Mutations in a minibinder against an ArsR family transcriptional regulator

The target was an ArsR family transcriptional regulator from the PVC group.

Target sequence: MAPNALLQSNRLFKAFADPTRLRILNLLRARQLCVCELIAVLKLPQSTVSRHLAYLKRAGLVDSWEEGARANYRLAKPGGKLHQALLGCVGTCLGDEVGQFKVDRQALLEKAIRC

Starting binder sequence: HPLERLSEEERERVVEASEPRVLARIQEAARAGEHEEFLQYIAGFVYMVERLFPEPSEESASDYPELLRSGRYLAIENGLVPPTPEEAEFLRRQ

Modelled complex:
């Protein structure tokens, strides 16, 4: 394995090594979301959510853009097989049917969230 | 060999050897709906990498350091990653 490829795969695993980041990735599988929608569903401090979003962006797992005062996020296009495999695990078995992920997706579906 | 005495190339080989076994276990846990095992095996692999390739301590991979440590020991128990000498000593005291 080339050194750069090893560094990238380590970055991907690190990005998945936190329950909060897994929740964010699961929510973004449904649609793009603004930061305030993520904060409202996750019920975590803005600084915590923003830090994790920055971590995911540096890892190449999410893209961001601004629309006026809103910061929006979506899943990035997978950059390789490991990226696809890890995201697939989140969606296939950790999706809407298990624990906290189910609560998160239900909250997103049931409530109007105002930025 | 103690992991901390390995050359950088040897450390890379340890990670390269461990990665496919950990990924296979992660995918098995995911297919079985074993949410905690999925996260623990990921965390255990990350912990090993952080020990072998330490970075400035400003940024941890996780806000849940107990998860990283417990996931590491689970991965060691299942033969997925090798223990450090300190970890081997800690485990002997259990």
């Amino acid at each position: 394995m080339a050194p750069n490829a090893l560094l990238q795969s380590n970055r991907l695993f690190k990005a998945f090594a936190d329950p909060t980041r897994l929740r964010i990735l699961n929510l973004l599988r449904a649609r793009q979301l603004c930061v305030c929608e993520l904060i409202a569903v996750l019920k975590l401090p803005q600084s915590t959510v923003s830090r994790h979003l920055a971590y995911l962006k540096r890892a190449g797992l999410v893209d961001s853009w601004e629309e006026g005062a809103r910061a929006n996020y979506r899943l990035a296009k997978p950059g390789g097989k490991l990226h696809q495999a890890l995201l697939g695990c989140v969606g296939t078995c950790l999706g809407d049917e298990v624990g906290q992920f189910k609560v998160d997706r239900q909250a997103l579906l049931e409530k109007a969230i105002r930025c | 060999h103690p992991l901390e005495r390995l050359s950088e190339e040897e450390r890379e080989r340890v990670v390269e050897a461990s990665e496919p076994r950990v990924l296979a276990r992660i995918q098995e846990a995911a297919r079985a709906g074993e949410h905690e095992e999925f996260l623990q095996y990921i965390a255990g692999f990350v912990y090993m990498v952080e020990r072998l390739f330490p970075e400035p301590s400003e940024e941890s991979a996780s806000d849940y350091p107990e998860l990283l440590r417990s996931g590491r020991y689970l991965a060691i128990e299942n033969g997925l990653v090798p223990p450090t000498p300190e970890e081997a000593e800690f485990l002997r005291r259990q």

All structures and binding outcomes here were computed, and none was measured experimentally.

Trial 1 introduced p.Glu19Tyr/p.Glu59Asp into the binder and ranked lower than the starting design. In the first helix, Tyr19 kept glutamate's packing against target Phe13 and reached Met1, but gave up the hydrogen bond to Ser9. In the binder's loop, the shorter Asp59 lay against target Tyr55 instead of forming a salt bridge with Arg58. Either change could have contributed.

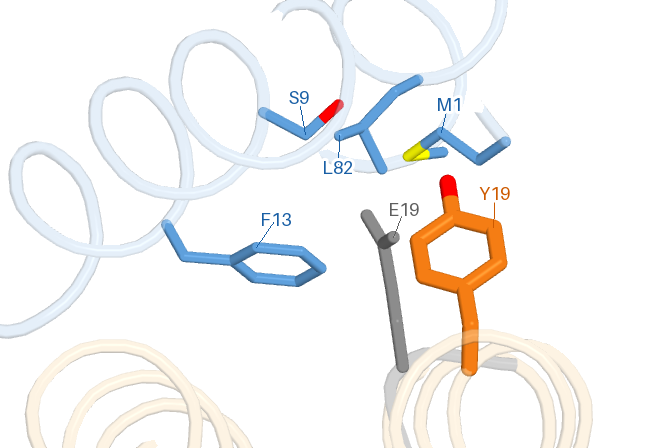
Close-up of p.Glu19Tyr with target Met1, Ser9, Phe13 and Leu82, showing the old side chain in gray, the new one in orange and target residues in blue. In every panel, a dashed line is a polar contact in that particular model; only those that persist from model to model count as bonds in the text.

Trial 2, p.Phe38Tyr/p.Ala43Val/p.Glu50Leu, was predicted to impair binding severely, and the binder could not be placed reliably. Within the second helix, Ala43 and Glu50 had only grazed the target, whereas Phe38 had rested against its Leu22, Cys89 and Leu94. A hydroxyl may be poorly tolerated in that hydrophobic patch, although it was not tested alone.

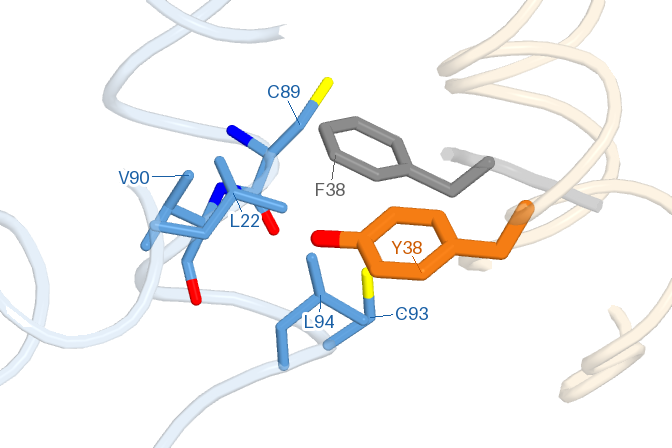
p.Phe38Tyr, laid onto the earlier pose, with target Leu22, Cys89, Val90, Cys93 and Leu94.

Trial 3, p.Ala30Ile/p.Glu55Asp, ranked far lower and gave no dependable model of the complex. Ala30, in the first helix, had sat against target Cys89 and Cys93, while loop residue Glu55 had hardly touched Lys14. Crowding by the branched isoleucine was a plausible cause.

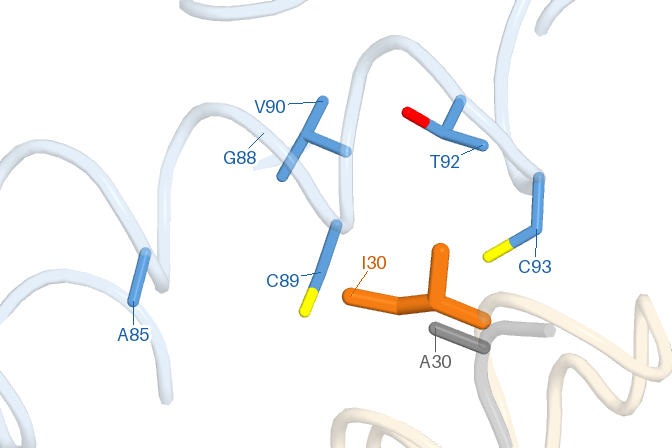
p.Ala30Ile, laid onto the earlier pose, with target Ala85, Gly88, Cys89, Val90, Thr92 and Cys93.

In trial 4, p.Glu19Gln/p.Ile42Ala was predicted to improve binding and became the current lead. Gln19 shed a negative charge while preserving the contacts with target Ser9 and Phe13. In the second helix, Ala42 kept isoleucine's contact with target Ala17 but no longer reached Phe16, which now met binder Phe38. Binder Leu23 also gained target Ala85 and Leu86, while Leu67 left Pro19. The smaller residue may have let the helices settle closer to the target, but the two mutations were not separated.

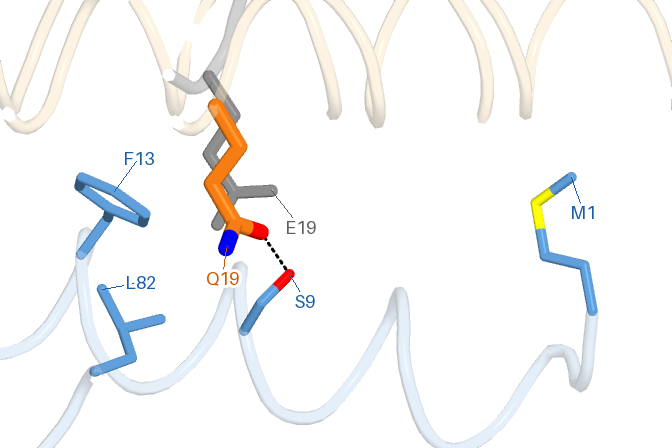
p.Glu19Gln with target Met1, Ser9, Phe13 and Leu82.

Trial 5 placed p.Val15Ile/p.Gln27His/p.Arg31Leu in the first helix and was expected to give a weaker binder than the current lead. Each position kept its target partner: Leu6 for residue 15, Cys89 for residue 27 and, marginally, Thr92 for residue 31. Binder Phe53 lost its packing on Leu6, perhaps displaced by the larger Ile15, but the contacts otherwise explained little.

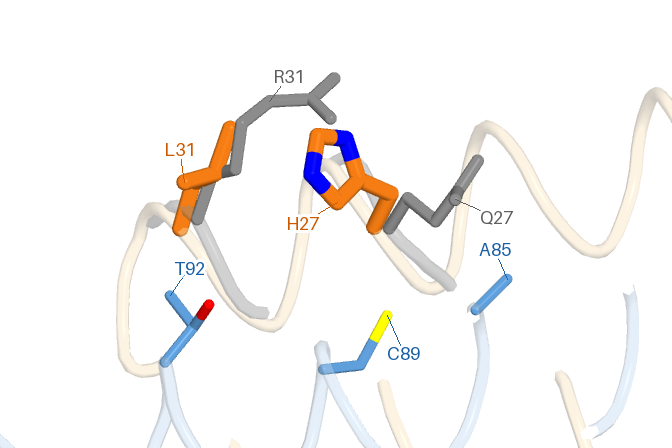
p.Gln27His/p.Arg31Leu with target Ala85, Cys89 and Thr92.

With p.Ala61Pro/p.Leu67Glu, trial 6 ranked about level with the current lead, which was retained. Ala61 in the loop and Leu67 in the third helix had only brushed target Lys14 and Ala17, and neither replacement made a lasting contact. Binder His35 gained target Val98, while the Glu59 salt bridge to target Arg58 and the Tyr64 contact with target Asp18 disappeared. Both mutated positions appeared peripheral.

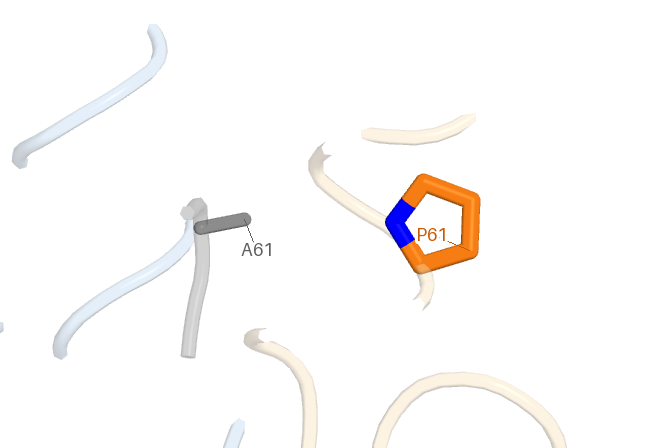
p.Ala61Pro, with the old binder laid onto the new pose and no target residue close enough to draw.

Trial 7, p.Gln19Leu/p.Phe38Val/p.Glu59Ala, brought a large predicted loss and left the binder's placement uncertain. Leucine could not reproduce the hydrogen bond to target Ser9, nor alanine the salt bridge to Arg58. Valine was probably too short to replace the Phe38 ring, which had spanned target Phe16, Leu22, Cys89 and Cys93.

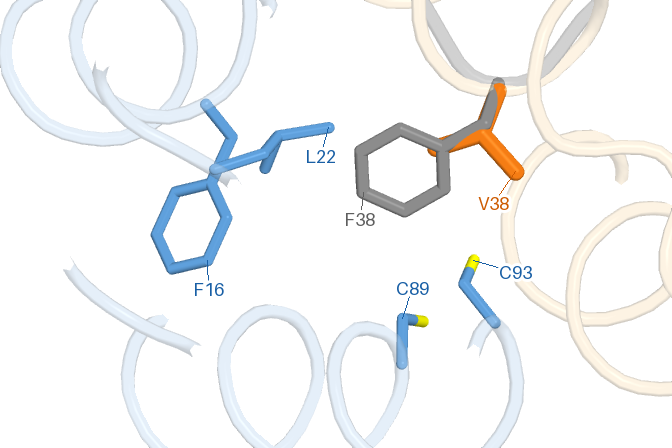
p.Phe38Val, laid onto the earlier pose, with target Phe16, Leu22, Cys89 and Cys93.

The p.Val46Glu/p.Asp63Glu pair in trial 8 was computed to be strongly unfavorable, with no trustworthy binding geometry. Val46, in the second helix, had packed against target Phe13 and Lys14, and partly burying a carboxylate there could be costly despite the nearby lysine. Loop residue Asp63 had paired with target Arg51 while lying near the like-charged Asp18, so lengthening it may also have mattered.

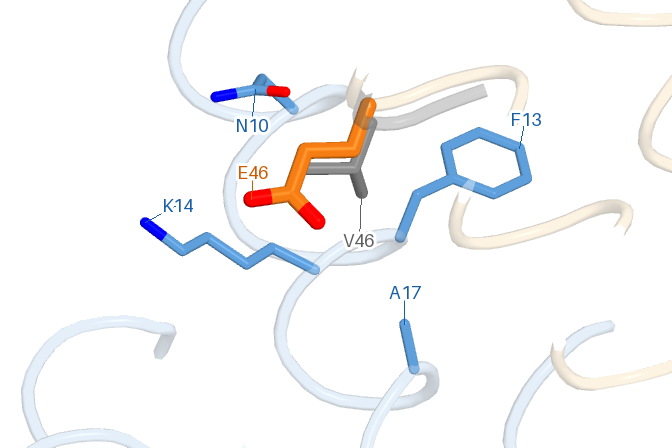
p.Val46Glu with target Asn10, Phe13, Lys14 and Ala17.

Trial 9, p.Ile26Lys/p.Phe45Tyr, was expected to produce a much weaker binder, and no convincing complex emerged. Ile26 and Phe45 had met target Phe13 from the first and second helices respectively, with Ile26 also touching Leu86. Adding a charge and a hydroxyl probably disrupted this nonpolar cluster.

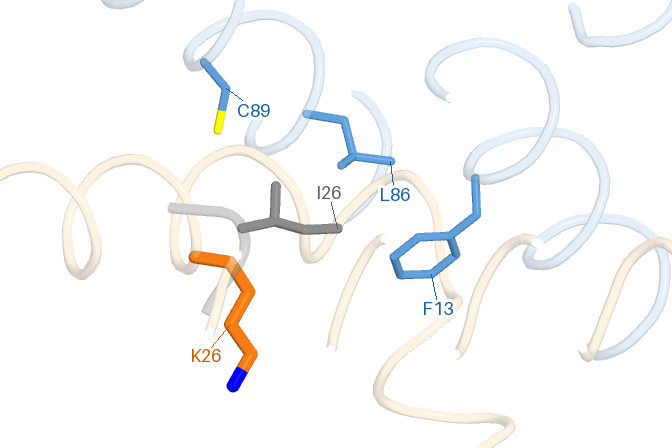
p.Ile26Lys, laid onto the earlier pose, with target Phe13, Leu86 and Cys89.

In trial 10, p.Ala43Met/p.Glu59Leu ranked far below the current lead. Met43 packed on target Ala17, which alanine had only skimmed. Leu59 kept the backbone hydrogen bond to target Lys14 and lay against Arg11, Lys14 and Tyr55, but lost the Arg58 salt bridge. Binder Asp63 moved clear of target Asp18. These changes did not account for so large a drop.

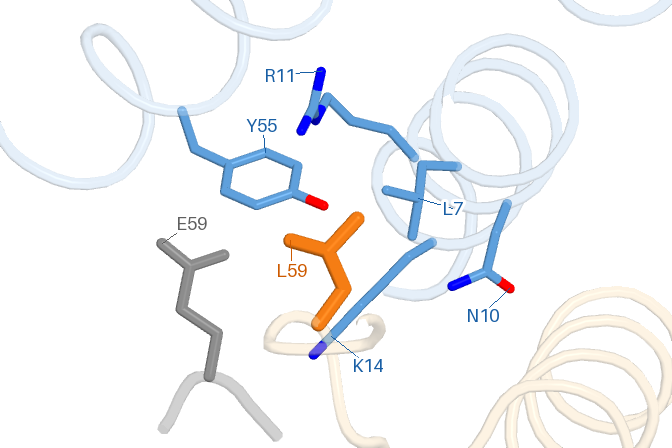
p.Glu59Leu, with the old binder laid onto the new pose, beside target Leu7, Asn10, Arg11, Lys14 and Tyr55.

Trial 11, p.Val49Ile/p.Glu59Asp, gave a predicted loss. In the second helix, Ile49 added bulk but met only target Asn10, as valine had. Asp59 retained the salt bridge to target Arg58 this time and touched Tyr55, but lost the backbone hydrogen bond to Lys14. Keeping that salt bridge was thus not enough to hold the ranking.

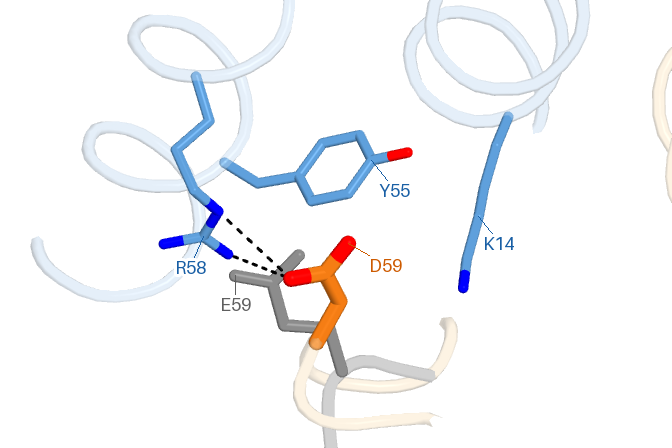
p.Glu59Asp with target Lys14, Tyr55 and Arg58.

Trial 12 combined p.Ala30His/p.Glu59Asp/p.Ala61Phe and was predicted to impair binding greatly. Where alanine had simply touched target Cys89, His30 also packed on Cys93 and hydrogen bonded to Thr92 and the Cys89 backbone. Asp59 again kept its salt bridge without the backbone bond, and Phe61 scarcely reached target Ala17. The added contacts did not explain the result, though together with trial 3 it suggested that position 30 suits a small residue.

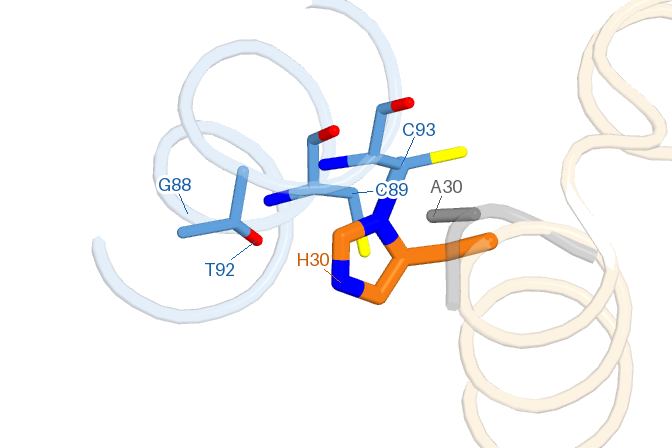
p.Ala30His with target Gly88, Cys89, Thr92 and Cys93.

For trial 13, p.Gln19Leu/p.Leu23Met/p.Glu55Met left predicted binding essentially unchanged and was not carried forward. Leu19 stayed on target Phe13 without bonding to Ser9. Met23 kept leucine's contacts with target Leu82, Ala85 and Leu86 and added Phe13, while Met55 settled against Leu7. Binder Glu50 and Tyr64 gained hydrogen bonds to target Asn10 and Asp18, and Glu59 lost its polar contacts, so gains and losses may have balanced. Since Leu19 was tolerated here, the other mutations became likelier causes of the loss in trial 7.

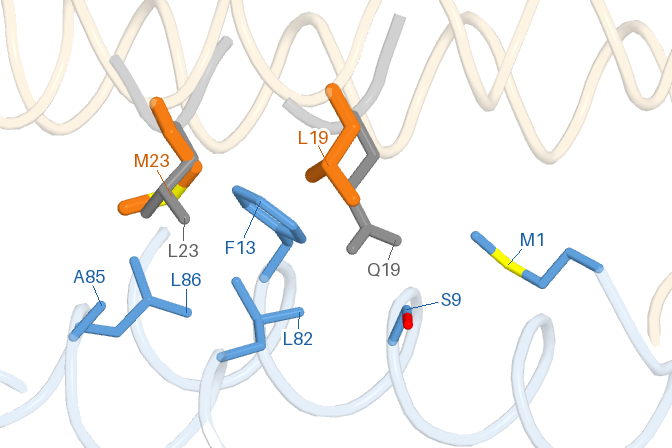
p.Gln19Leu/p.Leu23Met with target Met1, Ser9, Phe13, Leu82, Ala85 and Leu86.

Trial 14, p.Leu23Tyr/p.Glu59Trp/p.Asp63Trp, ranked much lower, and its position on the target was unresolved. Tyrosine may have been too rigid or polar for the target's Leu82, Ala85 and Leu86 patch, which had accepted flexible methionine. The tryptophans also replaced the acidic partners of target Arg58 and Arg51 with bulky rings.

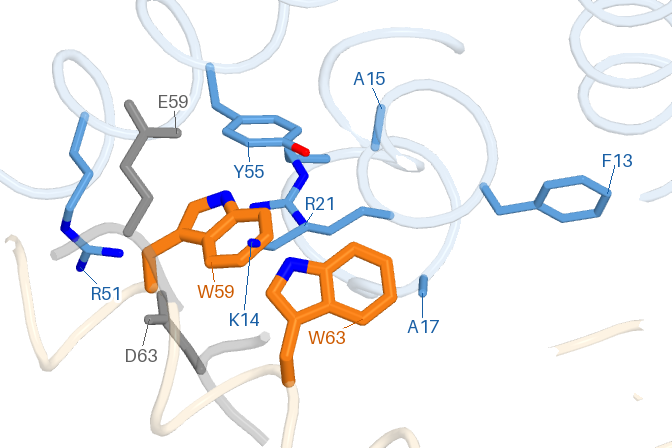
p.Glu59Trp/p.Asp63Trp, laid onto the earlier pose, with target Phe13, Lys14, Ala15, Ala17, Arg21, Arg51 and Tyr55.

In trial 15, p.Ala42Ile/p.Val46Ile/p.Phe53Leu was computed to be unfavorable. The restored Ile42 touched target Phe13, Phe16 and Ala17, and binder Phe38 lost Phe16, reversing the exchange seen in trial 4. Ile46 kept valine's partners, loop residue Leu53 barely reached the target Leu6 that phenylalanine had covered, and the Glu59 salt bridge broke. This supported a preference for alanine at position 42 without isolating it.

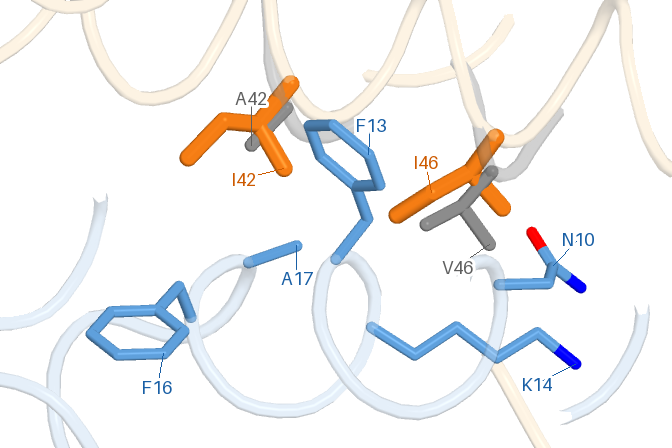
p.Ala42Ile/p.Val46Ile with target Asn10, Phe13, Lys14, Phe16 and Ala17.

Trial 16, p.Gln27Ala/p.Glu59Gln/p.Asp63Tyr, produced a large predicted loss. The binder shifted, and none of the new residues engaged the target consistently. Residue 27 lost target Cys89, and the loop lost its salt bridges to Arg58 and Arg51. Removing both acidic groups beside these arginines may have loosened the loop, though the shortened residue 27 could share the blame.

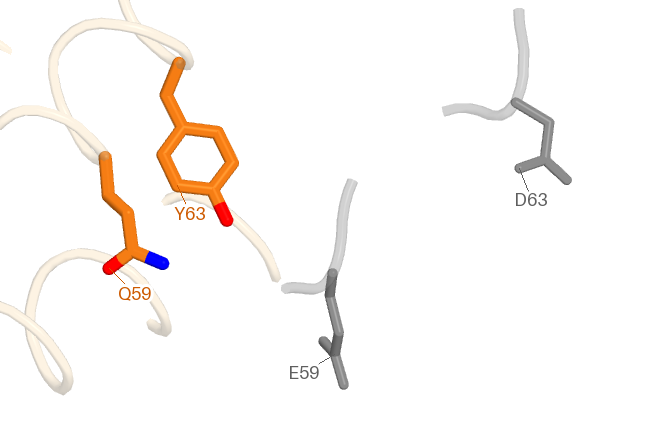
p.Glu59Gln/p.Asp63Tyr, with the old binder laid onto the new pose and no target residue close enough to draw.

Trial 17, p.Glu12Val/p.Ala32Arg/p.His35Leu, ranked higher and became the current lead. In the first helix, Val12 packed on target Pro3 where glutamate had met Leu6, and Arg32, like alanine, made no persistent contact. Early in the second helix, Leu35 kept histidine's contact with target Phe101 and added Val98. Better nonpolar matching at these two edges may have supplied the predicted gain. Binder Glu59 lost its bonds to target Lys14 and Arg58, suggesting that they were dispensable.

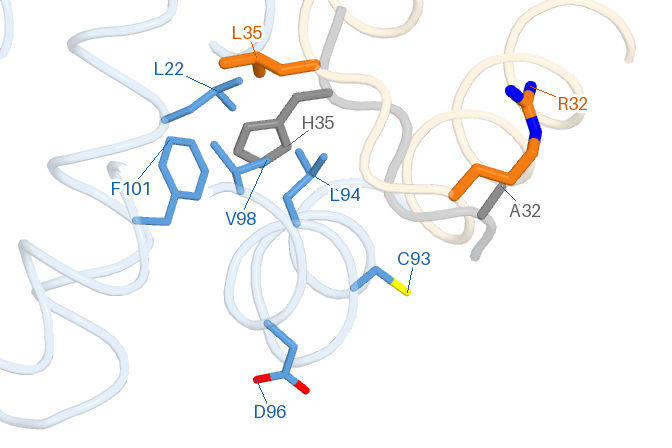
p.Ala32Arg/p.His35Leu with target Leu22, Cys93, Leu94, Asp96, Val98 and Phe101.

Trial 18, p.Glu34Asp/p.Val46Ser/p.Glu59Arg, was computed to be roughly neutral, and the current lead stayed in place. Loop positions 34 and 59 had no stable target contact before or after, even with the charge at 59 reversed. Ser46 gave up target Phe13, kept Lys14 and hydrogen bonded to Asn10, while binder Val12 gained target Leu6. Position 46 therefore seemed able to accept a small polar group, unlike the longer, charged glutamate in trial 8.

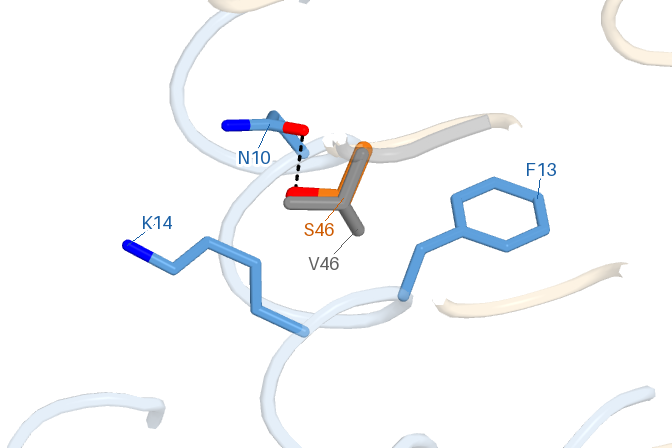
p.Val46Ser with target Asn10, Phe13 and Lys14.

The best design came from trial 17 and carried p.Glu12Val/p.Glu19Gln/p.Ala32Arg/p.His35Leu/p.Ile42Ala. It ranked far higher than the starting binder, and its interface was predicted with confidence.

Final binder sequence: HPLERLSEEERVRVVEASQPRVLARIQEAARRGELEEFLQYAAGFVYMVERLFPEPSEESASDYPELLRSGRYLAIENGLVPPTPEEAEFLRRQ

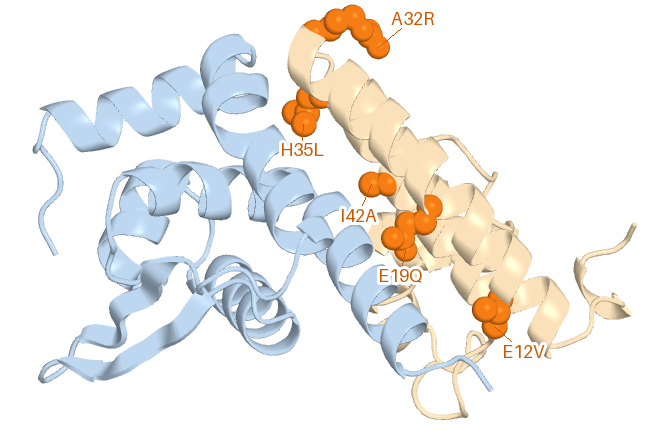
The final complex, with the target in pale blue, the binder in pale orange and side chains that differ from the start as orange spheres.

For this target, the predictions favored a largely hydrophobic face built from the binder's first two helices, although every trial combined mutations and single-position preferences remained inferences. At its center, binder Ile26 and Phe45 covered target Phe13, and Phe38 spanned target Phe16, Leu22, Cys89 and Leu94. Position 23 suited leucine or methionine against target Leu82, Ala85 and Leu86, while Leu39 covered target Ala17 through Pro19. Alanine was favored at position 30, facing target Cys89, and at position 42, facing Ala17.

At the edges, the predictions favored nonpolar Leu35 against target Val98 and Phe101, and Val12, Val15 and Phe53 around the target's N terminus. Uncharged glutamine suited position 19 beside target Ser9 and Phe13, and valine or serine suited position 46. Binder Glu50 supplied a salt bridge to target Lys14, whereas the one from Glu59 appeared optional. The changes to avoid, by these predictions, were charges at positions 26 and 46, tyrosine at 23, 38 or 45, a small residue at 38, and extra bulk at 30, 42 or 43. Every variant that replaced binder Asp63 also ranked far lower, though other mutations always accompanied that change.